# Antibody Fv edits against a Burkholderiales response regulatory domain-containing protein

Target: MALITFIVEDNKTIRDNLIPSLEDLANAAVAGIAETENEAIAWLETHRGEWHLAVVDLFLKQGSGLGVLAACRERGDQQRVVVLSNYATSEMKARCAALGADAVFDKSNDLDAFFEYCNADRPSQLAPL

Starting Fv, numbered sequentially along each chain: VH: QVQLQQSGPRLVRPSQTLSLTCAISGDSITNTFSTSSWIRQSPSRGLEWLGRTFYASSWYNYYAVSVKSRITVNPDTSRNQFTLQLNSVTPEDTALYYCARDEVGESPGSNRHYWGQGTLVTVSS VL: QSALTQPASVSGSPGQSITISCTGTSSDVGGLNGVSWYQQHPDKAPKVLLYDVSERPSGVSSRFSGSKSGNTASLTISGLQAEDQADYHCSSLTTDLLVVFGGGTKLTVL

All structures and binding outcomes here are computed predictions, with no experiment behind them.

## Heavy N111D, light D52T and light E55L

These edits make predicted binding far worse than in the starting design, which remains the template (the design being edited). There, light D52 rests against target T89 and hydrogen-bonds to the target S90 backbone, while heavy N111 and light E55 only graze the target. The variant cannot be placed reliably, so the cause is uncertain.

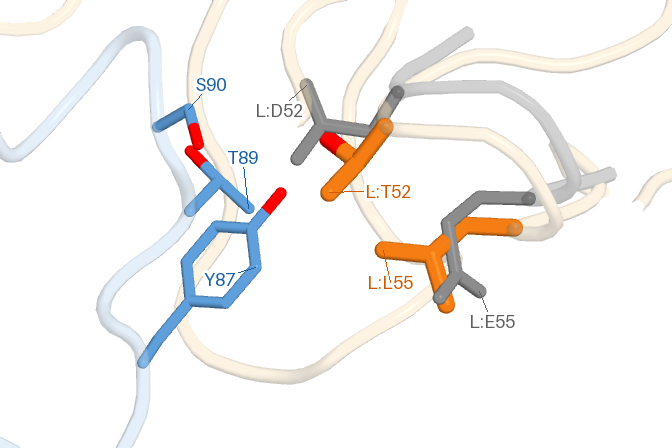
Light D52T and E55L with target Y87, T89 and S90, showing old side chains in gray, new ones in orange and target residues in blue. In every panel, a dashed line is a polar contact in that particular model; the text goes by what most predictions agree on, which may be fewer bonds.

## Heavy E106W and light D52N

This variant against the template: a large predicted advantage to the template. The edits replace heavy E106, which lies against target F59, and remove the charge of light D52. No dependable complex emerges to show which matters.

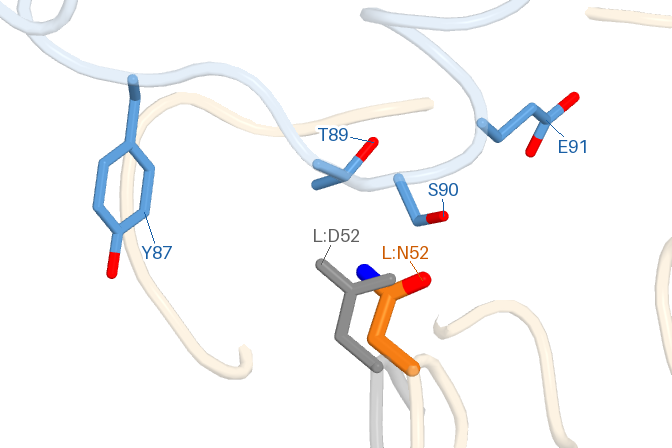
Light D52N with target Y87, T89, S90 and E91.

## Heavy V104W and light D52R

Following these edits, modelled binding is severely impaired. Heavy V104 ordinarily meets target M92, and light D52 meets target T89 and S90. Much larger side chains may crowd these sites, though the variant's placement is too uncertain to tell.

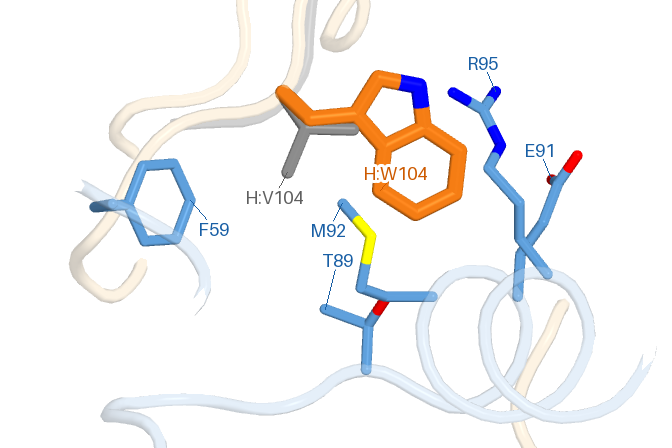
Heavy V104W with target F59, M92 and R95.

## Heavy F54S and P108V

For this pair, predicted binding is lower. In the template, heavy F54 lies against target R95 and heavy P108 against target Y87. Serine gives up an aromatic face suited to arginine, a plausible cost, but there is no reliable bound structure to check.

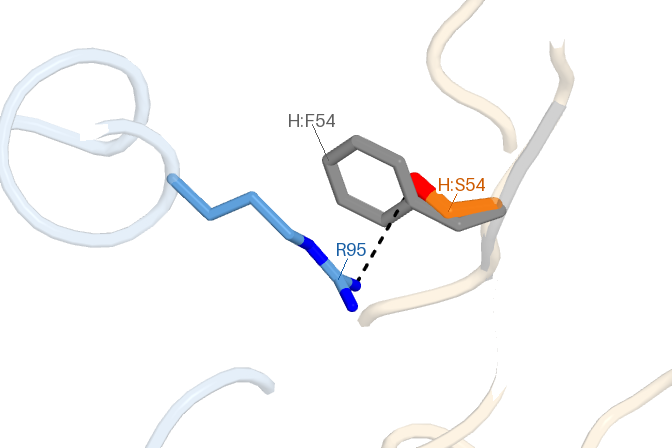
Heavy F54S with target R95.

## Heavy Y55F and S57R

Predicted binding moves upward, and both edits enter the template. Heavy S57 hydrogen-bonds to the backbone of target G67, whereas arginine stretches across target helix residues I41, G67, A70 and A71. Heavy position 55 has no consistent contact either way, so arginine's wider reach is the likelier explanation, although it is not tested alone.

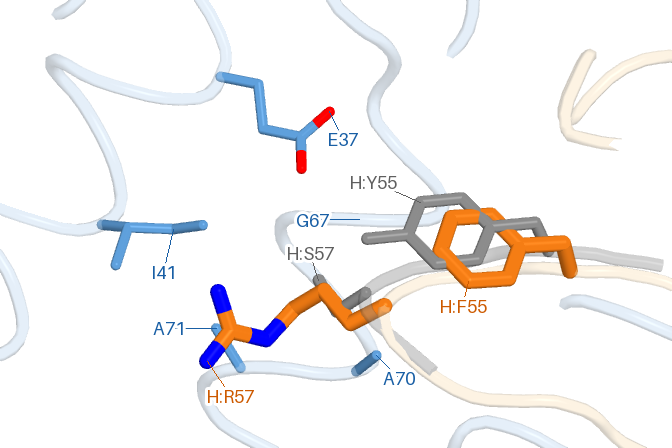
Heavy S57R and Y55F with target I41, G67, A70 and A71.

## Heavy T32S, T35V and S107E

These edits make the Fv bind far better in the prediction, and all are carried forward. Heavy S32 loses threonine's hydrogen bond to target S64 but keeps the contact with target L66 and a backbone hydrogen bond to target R95.

Heavy T35 only brushes target E91 and R95 in the template, while valine settles against R95, perhaps suiting its aliphatic stem. Heavy position 107 stays at the fringe of target Y87. The gain belongs to the edits as a group.

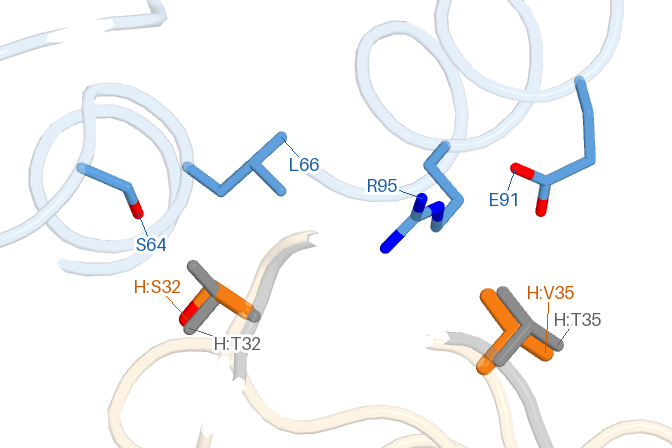
Heavy T32S and T35V with target S64, L66, E91 and R95.

## Heavy V104S and light L32G

Against the template, the predicted advantage goes to the variant, which replaces it. Heavy position 104 trades nonpolar contact with target M92 for a hydrogen bond to target R95, whose charged tip is a natural partner for a hydroxyl. Light G32 skims target S90, where leucine has no stable contact.

Nearby, light Y51 gains contact with target T89, and light D52 loses a hydrogen bond to target S90 while keeping the one to its backbone. Either edit could contribute.

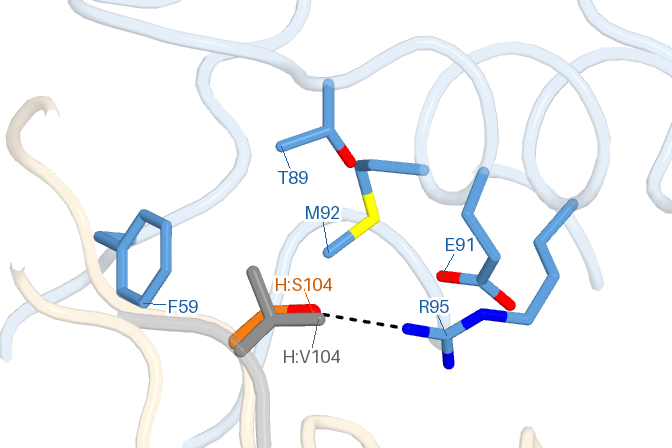
Heavy V104S with target E91, M92 and R95.

## Heavy S32V, light L93Y and light L97F

Following these edits, the complex shows impaired predicted binding. Each position keeps its partners: heavy 32 with target L66 and R95, light 93 with target E91, and light 97 with target A94.

Heavy R57 gains a salt bridge to target E37 and light D52 regains its bond to target S90, but light N33 loses its backbone hydrogen bond to that serine. The added bulk may shift the fit unfavorably.

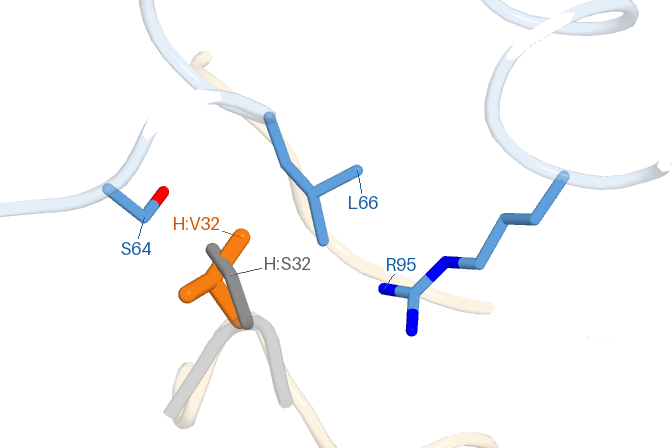
Heavy S32V with target S64, L66 and R95.

## Heavy V35W and E107I

For this pair, predicted binding is about steady, and the template stays. Heavy W35 keeps valine's contact with target R95 and also touches and hydrogen-bonds to target E91. However, heavy R52 loses its salt bridge to that glutamate, so gain and loss may cancel. Heavy position 107 still hardly reaches target Y87.

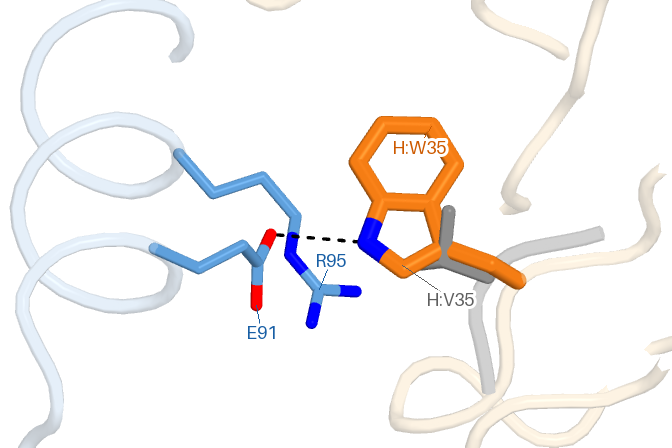
Heavy V35W with target E91 and R95.

## Heavy V35I and E106D

Predicted binding moves in no clear direction, and neither edit is kept. Heavy I35 adds target E91 to the existing R95 contact, and heavy D106 reaches target F59 as glutamate does. These conservative changes appear to be tolerated together.

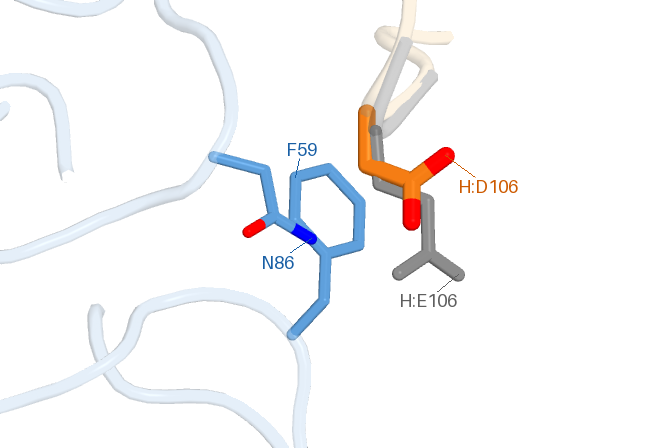
Heavy E106D with target F59 and N86.

## Heavy S32V, V35T and E107T

These edits make modelled binding far worse. The edited positions keep their contacts, but others suffer: heavy F33 leaves target L58, heavy A56 leaves target L66, and heavy S104 loses its hydrogen bond to target R95.

New bonds from heavy R57 to target E37 and from light D52 to target S90 evidently do not compensate. Both variants carrying heavy S32V fall behind, which casts suspicion on it without isolating it.

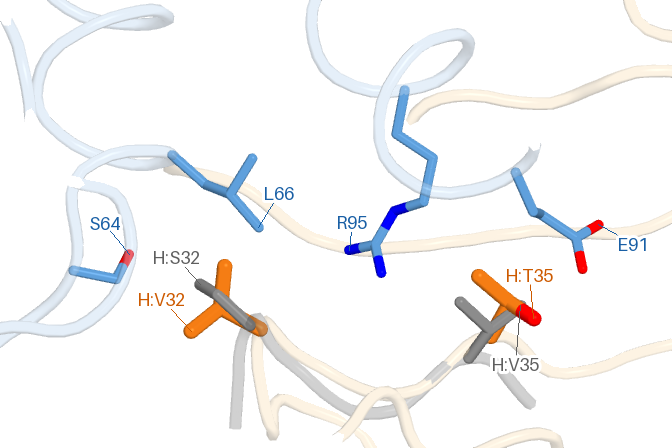
Heavy S32V and V35T with target S64, L66, E91 and R95.

## Heavy F54W and light D52Y

Between this variant and the template, the prediction favors the template. Heavy W54 adds target A98 to phenylalanine's contacts with target R95 and L99. Light Y52 spreads over target Y87, T89 and S90, bonding to the target backbone at A88 instead of S90.

Meanwhile, heavy S104 loses its bond to target R95 and light Y51 parts from target T89. The larger rings may gain contact at the expense of other residues.

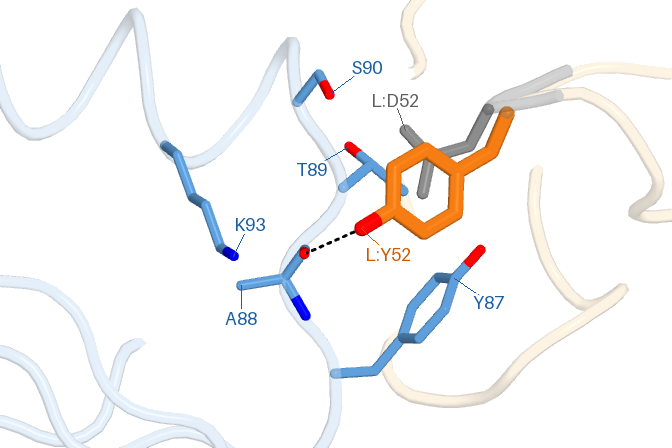
Light D52Y with target Y87, A88, T89 and S90.

## Heavy G105I, E107I and P108Y

After these edits, computed binding is essentially unchanged, so the template stands. All three positions lose touch with target Y87, although only heavy P108 has a firm contact to lose. Heavy position 105 still grazes target F59.

Light D52 engages target S90 more fully, while the bonds from heavy R52 to target E91 and light N33 to target S90 disappear. The contacts do not readily explain the tie.

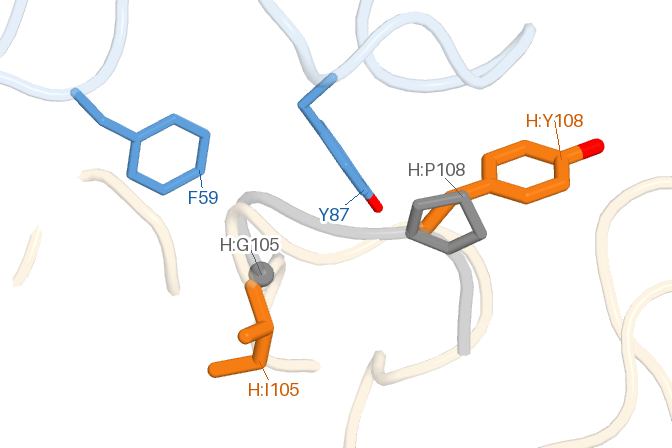
Heavy G105I and P108Y with target F59 and Y87.

## Heavy F55Y and S104V

For these two reversions, predicted binding is lower. Heavy V104 returns to target M92 and gives up the hydrogen bond to target R95, while heavy position 55 again has no lasting contact. This suggests that a polar residue suits heavy 104, though an indirect effect of heavy F55Y remains possible.

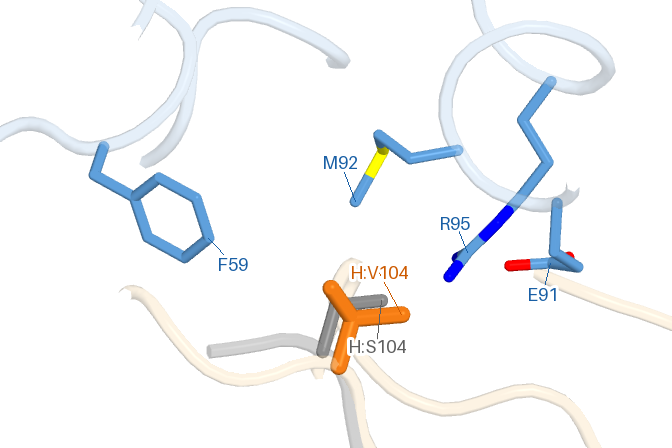
Heavy S104V with target F59, E91, M92 and R95.

## Heavy S104E and P108A

Predicted binding shifts little either way, and the template is retained. Heavy E104 exchanges serine's bond to target R95 for hydrogen bonds to the side chain and backbone of target T89, and lies against target T89 and M92. One polar attachment may substitute for another. Heavy A108 preserves proline's contact with target Y87.

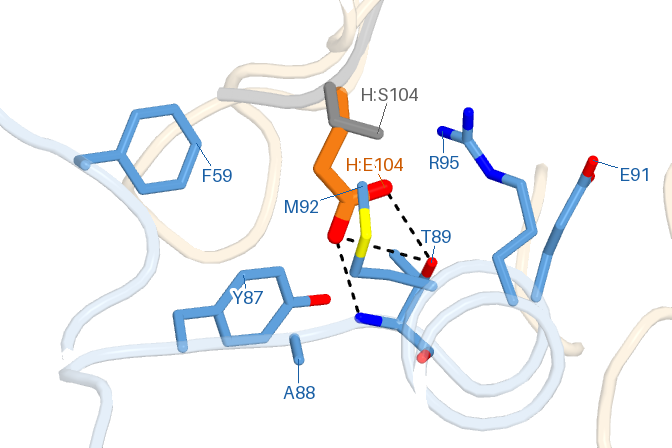
Heavy S104E with target T89, M92 and R95.

## The resulting design

The best design carries heavy T32S, T35V, Y55F, S57R, V104S and S107E, plus light L32G. It is predicted to bind far better than the start, with a confidently modelled interface.

Final Fv: VH: QVQLQQSGPRLVRPSQTLSLTCAISGDSITNSFSVSSWIRQSPSRGLEWLGRTFFARSWYNYYAVSVKSRITVNPDTSRNQFTLQLNSVTPEDTALYYCARDESGEEPGSNRHYWGQGTLVTVSS VL: QSALTQPASVSGSPGQSITISCTGTSSDVGGGNGVSWYQQHPDKAPKVLLYDVSERPSGVSSRFSGSKSGNTASLTISGLQAEDQADYHCSSLTTDLLVVFGGGTKLTVL

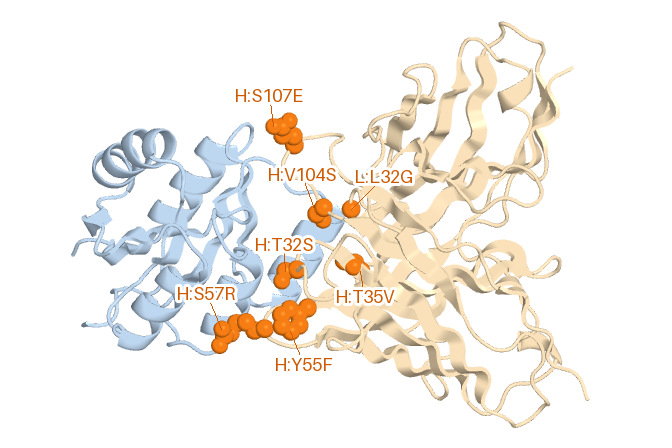
The final complex, with the target pale blue, the binder pale orange and side chains that differ from the start as orange spheres.

## What this target wants

The predictions favor surrounding target R95 with a small serine at heavy 32, a hydrophobic residue at heavy 35, phenylalanine at heavy 54 and serine at heavy 104, where glutamate bonding to target T89 also appears acceptable. Aromatic heavy F33 and Y60 and small heavy A56 cover the nonpolar surface around target L66 and L99, and the long heavy R57 extends the interface to target I41, A70 and A71.

Elsewhere, they favor basic heavy R52 and aliphatic light L93 at target E91, light L97 at target A94, and light N33, Y51 and D52 along target T89 and S90. Heavy positions 105 to 108, near target F59 and Y87, appear permissive.

They argue against replacing light D52 or heavy F54, placing valine at heavy 32, or putting aromatic rings at light 93 and 97, although each warning comes from combined edits. Extra contacts bring no reliable predicted gain when existing hydrogen bonds or salt bridges are lost.